The target was the toxin RelE from Aliarcobacter, or possibly one domain of it. The site combined loops with neighboring strands and the edge of a helix, and the binder was a 125-residue nanobody.

Target sequence: MIVKATSQFFKKRDSLISKGIISLEEYEETRDRFKANPKDPKIRPHKIDCKKSQTIISISIVNKQERILVNMKDCDDTIAIFSWIGKHREYEKIIKDSRNCKSIFIDCEEAQKALEV

Starting nanobody: QVQLVESGGGLVQAGGSLRLSCAASGRTQFVYAMGWFRQAPGKEREFVAAIDWFDGNTYYADSVKGRFTISRDNAKNTVYLQMNSLKPEDTAVYYCAAKNKFNNRYRSPELYNYWGQGTQVTVSS

Backbone model:
């Protein structure tokens, strides 16, 4: 499994870090746990039903309520793309409206252009 | 990189029960679903049941609903197939399968990257 992120994800992550909402260390532990085991209970993973063929999972920043949304793409190999990060209240708005899930969908061309996490 | 070992097959009379086990070893952290397929002589391999390893949702072929139950033991990296009310039509080699693709599809053999060697189930009338 290859793990990448979008440029938009990094911009939002850096904003949360600059505001002191999460730390770089908390993000890095979350990233490393996901890379080692996407089912790691410390990151509280679960599937998001977006009623599309594309599968999205949510994980928690370790010891925090903030969430990362991950696109899981089967593009010759499985590519996991960190596509969104935000506070729990914003996350709840996304998961309640299937159209909001569409805003974080990416295709395999975009996945191949994504950045190292 | 994932090894699958089936056990629990055998000979049973119609109306009887068997429990199949499939133990997974190796890089099981990237196995996202496991399932059972079966193949009778002269027939194509057919879907029986699957369990999503991530969320625990289960899926069954219509021919086995209400008679067969798939379950898992995460600590042992093992899935089970409880087969009740067995019929002669259930006679087949049963294959355990695992996939490393994270999607919402379960029923087609081409979705699965890893296969066991199979265990024979024979249901006599």
């Amino acid at each position: 499994m290859i793990v990448k992120a979008t440029s938009q994800f990094f911009k939002k992550r850096d904003s949360l870090i600059s505001k002191g909402i999460i730390s770089l260390e908390e993000y890095e532990e979350t990233r490393d746990r996901f890379k080692a085991n996407p089912k790691d209970p410390k990151i509280r993973p679960h599937k998001i039903d977006c009623k599309k063929s594309q599968t999205i999972i949510s994980i928690s920043i370790v010891n925090k309520q903030e969430r990362i949304l991950v696109n899981m793409k089967d593009c010759d190999d499985t590519i996991a793309i960190f596509s969104w990060i935000g506070k729990h209240r914003e996350y709840e708005k996304i998961i309640k409206d299937s159209r909001n899930c569409k805003s974080i969908f990416i295709d395999c061309e975009e996945a191949q252009k994504a950045l190292e996490v | 990189q994932v090894q699958l070992v089936e056990s629990g097959g055998g000979l049973v009379q119609a109306g009887g029960s068997l429990r199949l086990s499939c133990a997974a070893s190796g890089r099981t952290q990237f196995v996202y679903a496991m399932g059972w397929f079966r193949q009778a002589p002269g027939k194509e391999r057919e879907f029986v049941a699957a369990i999503d390893w991530f969320d625990g949702n289960t899926y069954y072929a219509d021919s086995v609903k209400g008679r067969f139950t798939i379950s898992r033991d995460n600590a042992k990296n093992t899935v089970y197939l409880q087969m009740n009310s067995l019929k002669p039509e259930d006679t087949a080699v049963y294959y355990c399968a695992a996939k490393n693709k994270f999607n919402n599809r379960y029923r087609s053999p081409e979705l699965y990257n890893y296969w066991g060697q199979g265990t024979q189930v024979t249901v006599s009338s």

Residues are numbered sequentially along each chain, not by an antibody scheme. All structures were predicted, and every effect was computed from them rather than measured.

At the start, the nanobody's CDR1 lay along target residues M1 and N37 to K39. CDR2 met target K39, the P45 to K47 loop and I57, while CDR3 reached target K47, T55, I57, M72 and D74. Each step edited the incumbent, the best nanobody so far, and was compared with it.

## Step 1: CDR2 and CDR3

The edits were D52→S, N100→D, K101→P and F102→W. Nanobody D52 had formed a salt bridge with target K47, and N100 had grazed target T78. K101 had rested on target D74, and F102 on target K47, T55, I57 and M72.

Together they were expected to reduce affinity greatly, and the start remained the incumbent. No reliable binding pose emerged. Losing the salt bridge or constraining CDR3 with proline could have been responsible.

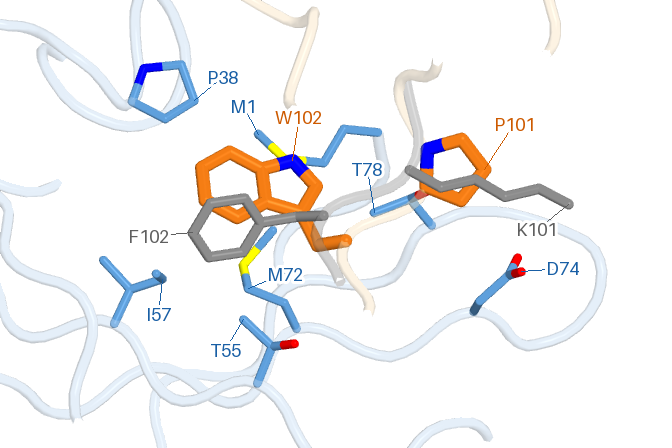
F102→W and K101→P are shown near target T55, I57, M72 and D74, with old side chains gray, new ones orange and target residues blue. Here and below, any dashes link polar atoms that lie close in one sampled model; some don't hold up in repeat predictions, and the text doesn't count them.

## Step 2: Positions 31 and 52

V31→E was paired with D52→Y. V31 had made a backbone hydrogen bond to target K39, and D52 its salt bridge to target K47.

A large reduction in affinity was expected, so the pair was dropped. The nanobody could not be placed confidently. As in step 1, the acid facing target K47 was gone, a plausible but unisolated cause.

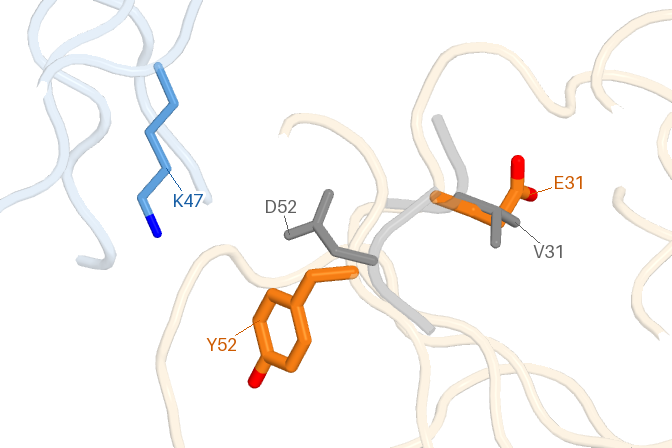
V31→E and D52→Y are shown with target K47.

## Step 3: Position 54

F54→E replaced a CDR2 ring that had packed against target K39, P45, H46, K47 and I57.

This edit alone was expected to reduce affinity sharply and was discarded. It left no dependable pose. Although an acid might seem suited to the nearby lysines, their long hydrocarbon stems, together with proline and isoleucine, probably called for a nonpolar partner.

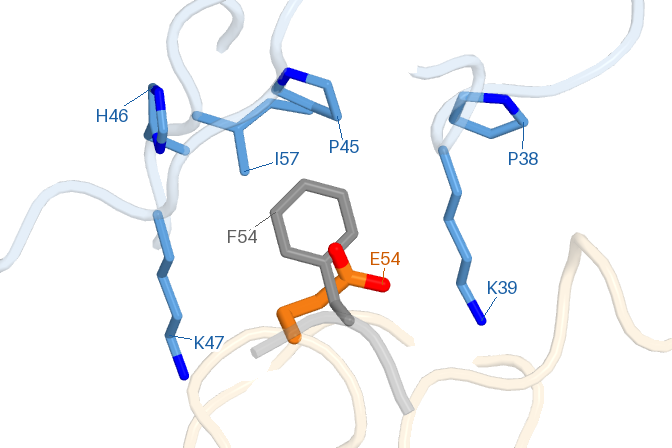
F54→E is shown with target P38, K39, P45, H46, K47 and I57.

## Step 4: The CDR1 aromatics

F30→S and Y32→Q were made together. F30 had packed on target M1 and P38, which Y32 had only brushed.

The pair was expected to reduce affinity, and the incumbent stood. S30 made no lasting contact, and Q32 only grazed target K47. Nanobody F102 gained a backbone hydrogen bond to target T55 but left K47. Uncovering the nonpolar M1 and P38 surface was a likely cost.

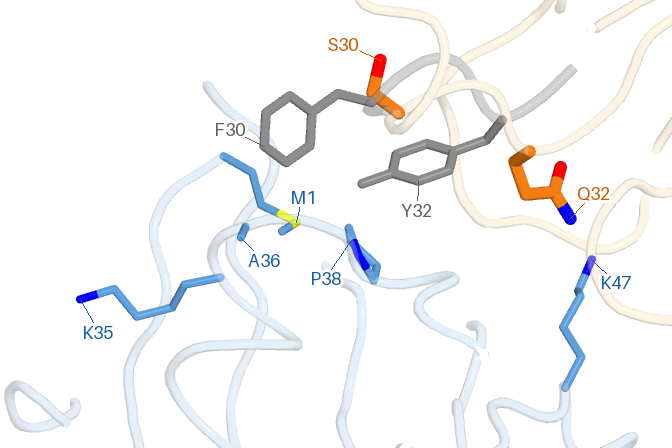
F30→S and Y32→Q are shown with target M1, K35, A36, P38 and K47.

## Step 5: Position 102

F102→W enlarged the CDR3 ring that had lain against target K47, T55, I57 and M72.

Affinity was expected to be enhanced, and this variant became the incumbent. W102 kept target I57 and M72, reached M1 and P38, and made a backbone hydrogen bond to T55. Nanobody Y32 now hydrogen-bonded to target K47 and packed on T55. The larger indole apparently spanned the hydrophobic patch more fully. The same edit had been present in step 1, where its companions evidently masked the benefit.

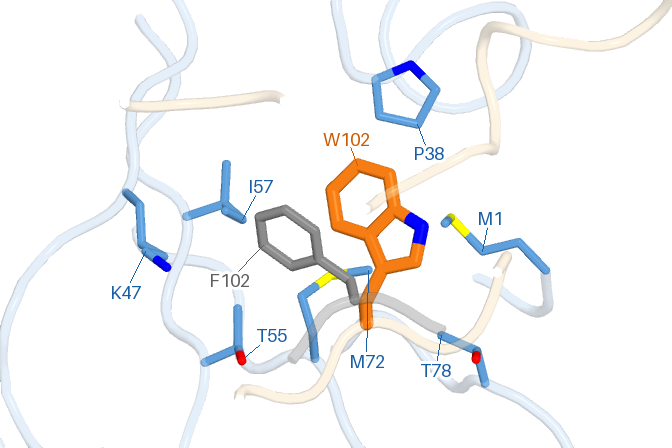
F102→W is shown with target M1, P38, K47, T55, I57, M72 and T78.

## Step 6: Positions 101 and 106

K101→R came with Y106→F. In the incumbent, K101 had only skimmed target D74, D76 and T78, and Y106 had lightly touched target K47.

The combination was expected to enhance affinity, and both edits were carried forward. R101 formed a salt bridge with target D74, F106 had no persistent contact, and W102 added a backbone hydrogen bond to target T78. Arginine's broad guanidinium group pairs well with carboxylates and may explain the gain, though neither edit was tested alone.

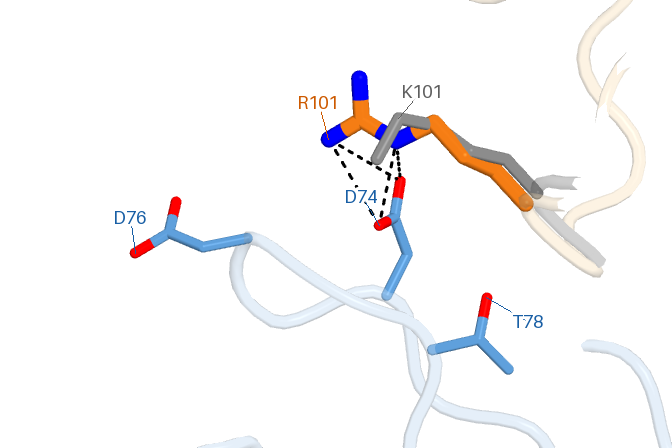
K101→R is shown with target D74, D76 and T78.

## Step 7: Positions 54 and 101

The edits were F54→T and R101→Y. F54 had packed on target P45, H46, K47 and I57, and R101 had paired with target D74.

They were expected to reduce affinity severely and were not kept. No credible pose was found. Threonine offered less nonpolar surface and tyrosine no positive charge, so either could have mattered.

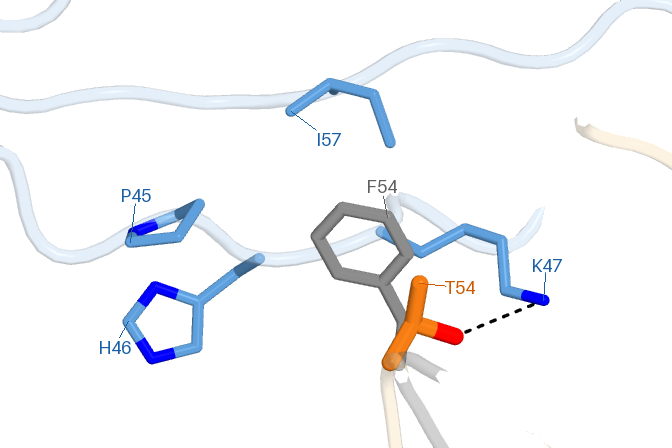
F54→T is shown with target P45, H46, K47 and I57.

## Step 8: Positions 30 and 104

F30→L accompanied N104→Y. F30 had covered target M1 and P38, while N104 had hydrogen-bonded to target K47 and T55.

The expected result was a large reduction in affinity, leaving the incumbent in place. L30 retained the same partners, but Y104 traded the hydrogen bonds for packing on target K52 and T55. W102 lost its contacts with target M1 and T78, suggesting that the edits, perhaps through the bulk of tyrosine, had shifted CDR3.

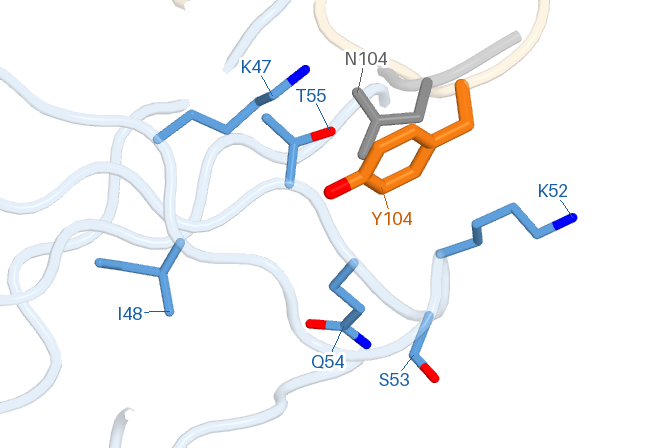
N104→Y is shown with target K47, I48, K52, S53, Q54 and T55.

## Step 9: Positions 31 and 102

V31→S was combined with W102→F. V31 had a backbone hydrogen bond to target K39. W102 had packed on target M1, P38, K39, I57, M72 and T78, with backbone hydrogen bonds to T55 and T78.

This variant was expected to reduce affinity and was set aside. S31 kept the backbone bond, which needs no particular side chain. F102 returned to its original contacts, and Y32 lost its hold on target K47 and T55. The smaller ring was the likelier cause.

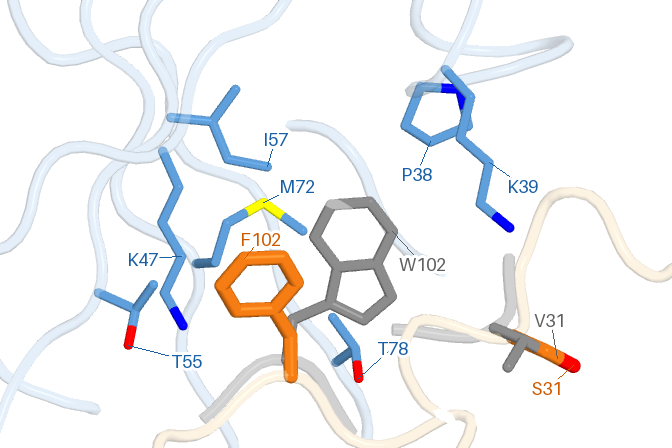
W102→F and V31→S are shown with target P38, K39, K47, T55, I57, M72 and T78.

## Step 10: Edits in each CDR

The edits were V31→L, W53→L, F54→I and L111→N. V31 had bonded to target K39 through the backbone, and W53 had packed on the same lysine. F54 had lain on target P45, H46, K47 and I57, while L111 had no regular contact.

The set was expected to enhance affinity and gave the new incumbent. L31 kept the backbone bond, L53 only brushed target K39, and N111 stayed clear of the target. I54 packed on target K39, H46, K47 and I57. Nanobody D55 gained a hydrogen bond to the target K47 backbone, while W102 lost its bond to T78. Smaller nonpolar side chains may have let CDR2 settle more snugly, but no single edit could be credited.

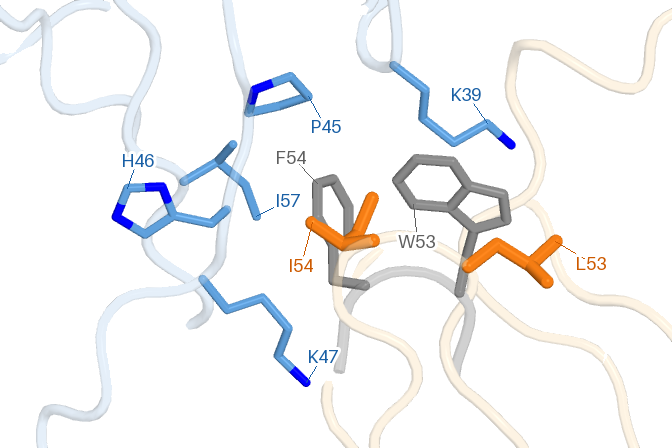
F54→I and W53→L are shown with target K39, P45, H46, K47 and I57.

## Step 11: Positions 29, 59, 101 and 102

Q29→T, Y59→S, R101→K and W102→R were introduced together. Q29 had packed on target N37 and made a backbone hydrogen bond to K39, and Y59 had grazed target K47. R101 had paired with target D74, and W102 had covered target M1, P38, I57, M72 and T78.

Affinity was expected to be greatly reduced, so none was retained. The pose became uncertain. Placing a charge on the hydrophobic patch was a probable contributor.

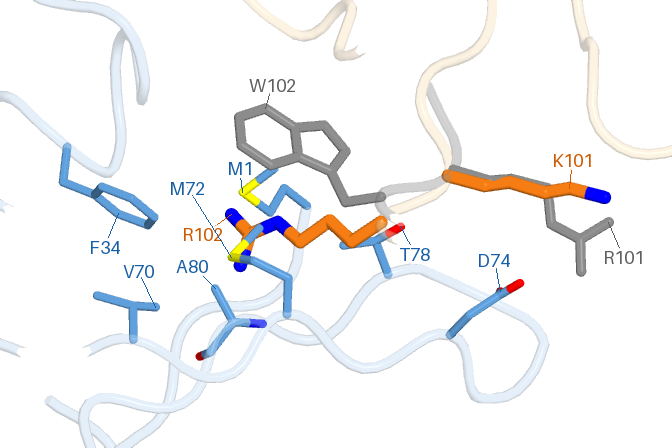
W102→R and R101→K are shown near target M1, F34, V70, M72, D74, T78 and A80, with the variant laid onto the incumbent's pose.

## Step 12: Position 102 again

W102→F was now made alone, replacing the residue that had covered the hydrophobic patch and made a backbone hydrogen bond to target T55.

The reversion was expected to reduce affinity substantially, and W102 stayed. F102 packed only on target K47, T55 and M72, and Y32 again lost target K47 and T55. New contacts from L53 to target K39 and N104 to target K47 evidently did not compensate. Tryptophan seemed both to fill the patch and to help position Y32.

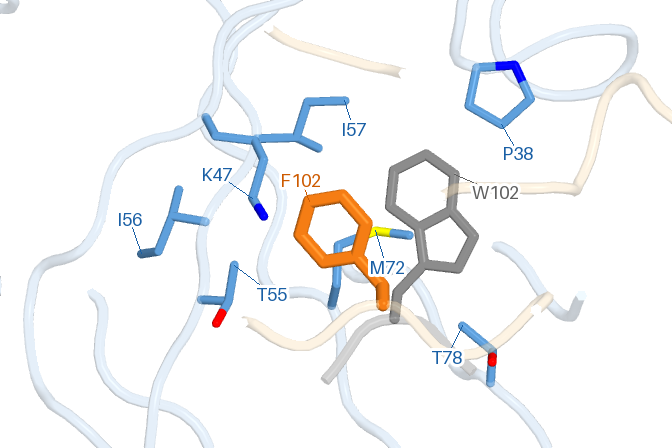
W102→F is shown with target P38, K47, T55, I56, I57, M72 and T78.

## Step 13: Polar residues of CDR2 and CDR3

The edits were D52→Y, D55→L, N100→L and N103→H. D52 had paired with target K47, and D55 had packed on target H46 and K47 while bonding to the K47 backbone. N100 had a backbone hydrogen bond to target T78, and N103 a hydrogen bond to target D74.

A steep reduction in affinity was expected, and the incumbent was unchanged. No trustworthy pose remained. Removing both acids beside target K47 plausibly contributed.

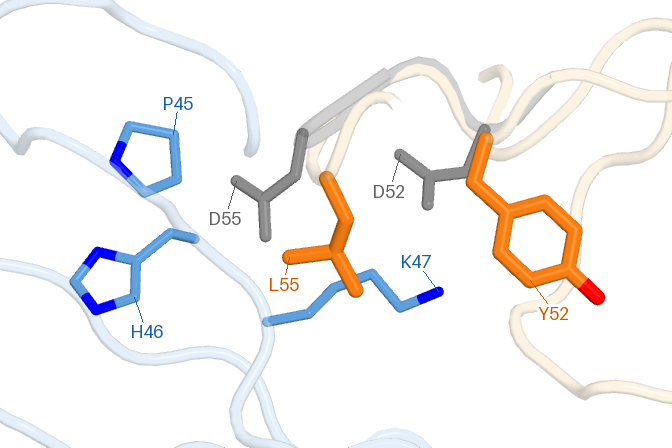
D55→L and D52→Y are shown near target P45, H46 and K47, with the variant laid onto the incumbent's pose.

## Step 14: Positions 32 and 55

Y32→F was paired with D55→P. Y32 had hydrogen-bonded to target K47 and packed on K47 and T55. D55 had touched target H46 and K47 and bonded to the K47 backbone.

These edits were expected to reduce affinity and were dropped. F32 preserved the packing, and P55 touched only target K47. Both hydrogen bonds disappeared, probably costing more than a new one from N104 to target K47 returned.

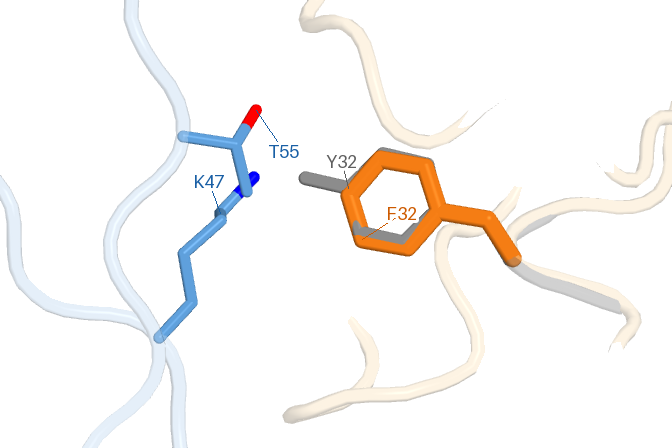
Y32→F is shown with target K47 and T55.

## Step 15: Positions 55 and 102

D55→Q came with W102→V. D55 had engaged target H46 and K47, and W102 had spanned target M1, P38, I57, M72 and T78.

The pair was expected to reduce affinity by a wide margin and was rejected. Q55 reproduced the aspartate's contacts. V102 made a backbone hydrogen bond to target K47 but packed only on T55 and M72, and Y32 lost its usual partners. Valine was probably too small for the patch, although the lost charge at 55 may also have counted.

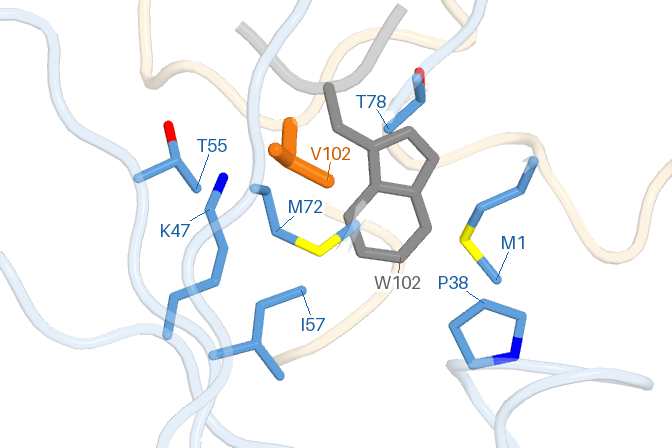
W102→V is shown with target M1, P38, K47, T55, I57, M72 and T78.

## Step 16: Position 59

Y59→D replaced a CDR2 residue that had made only glancing contact with target K47.

Affinity was expected to stay about the same, and the incumbent was kept. D59 made no stable contact, suggesting that it lay too far out to pair with the lysine.

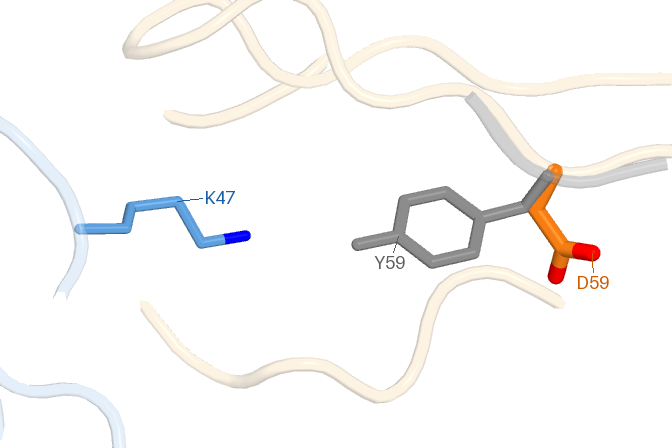
Y59→D is shown with target K47.

## Step 17: Positions 29, 55, 102 and 103

The edits were Q29→F, D55→G, W102→F and N103→S. Q29 had contacted target N37 and K39, and D55 target H46 and K47. W102 had occupied the hydrophobic patch, and N103 had hydrogen-bonded to target D74.

The set was expected to reduce affinity heavily and was discarded. The nanobody had no convincing placement. W102→F had been costly by itself in step 12, and the other edits may have added to the loss.

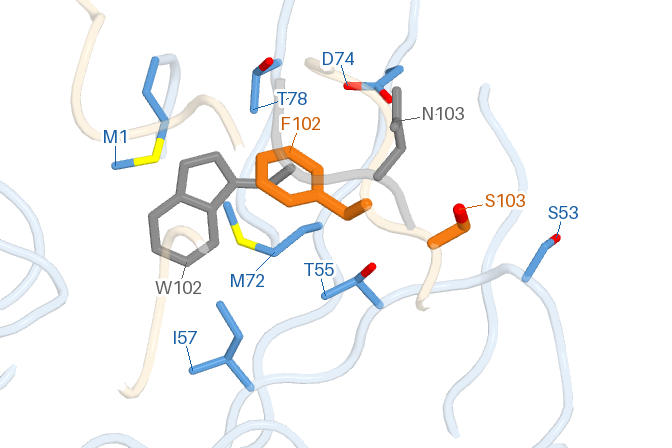
W102→F and N103→S are shown with target M1, S53, T55, I57, M72, D74 and T78.

## Step 18: Positions 54 and 55

I54→F was joined by D55→S. I54 had packed on target K39, H46, K47 and I57, and D55 had packed on target H46 and K47 and bonded to the K47 backbone.

Reduced affinity was expected, so the incumbent held. F54 kept the isoleucine's partners and added target P45, but S55 hardly reached K47. Nanobody T28 lost its backbone bond to target K39, and Y32 its packing on K47, although W102 and N104 gained hydrogen bonds. The shorter, uncharged serine may have been the main cost, but it was not tested alone.

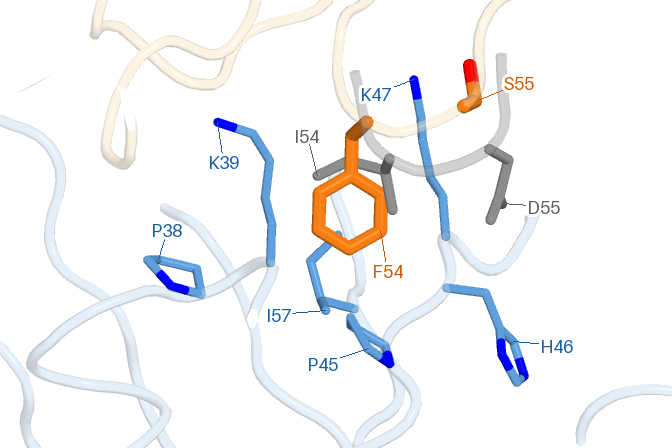
I54→F and D55→S are shown with target P38, K39, P45, H46, K47 and I57.

## The resulting design

The best design was that of step 10, carrying V31→L, W53→L, F54→I, K101→R, F102→W, Y106→F and L111→N. These edits were expected to enhance affinity greatly over the start, and the interface was predicted with confidence.

Final nanobody: QVQLVESGGGLVQAGGSLRLSCAASGRTQFLYAMGWFRQAPGKEREFVAAIDLIDGNTYYADSVKGRFTISRDNAKNTVYLQMNSLKPEDTAVYYCAAKNRWNNRFRSPENYNYWGQGTQVTVSS

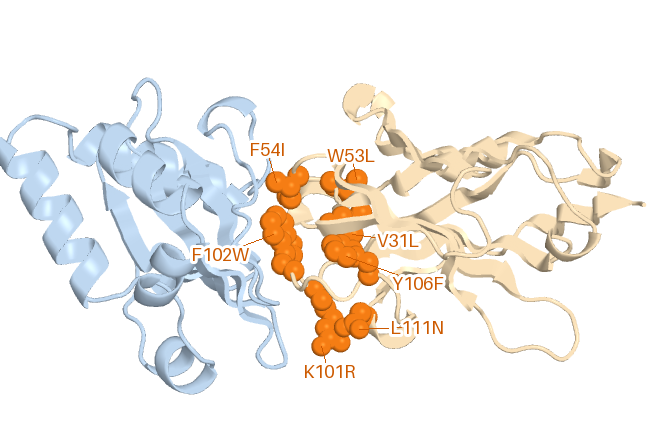
The final complex is shown with the target pale blue, the nanobody pale orange and side chains that differ from the start as orange spheres.

The predictions most clearly favored tryptophan at nanobody position 102, covering target M1, P38, I57, M72 and T78. They also favored a sizeable nonpolar side chain at 54, isoleucine in the best design, against target K39, H46, K47 and I57, and a hydrophobic residue at 30 over target M1 and P38.

Polar partners were favored around this core, on the less direct evidence of combined edits. Target K47 was met by an acid at nanobody position 52, an aspartate at 55 and a tyrosine at 32, and target D74 by R101 and N103. CDR1 held target K39 through backbone hydrogen bonds, while position 59 tolerated a very different side chain.

The predictions argued against a smaller or charged residue at 102 and a polar one at 54. They also disfavored combinations that put bulk at 104 or stripped away the acids and hydrogen bonds around target K47.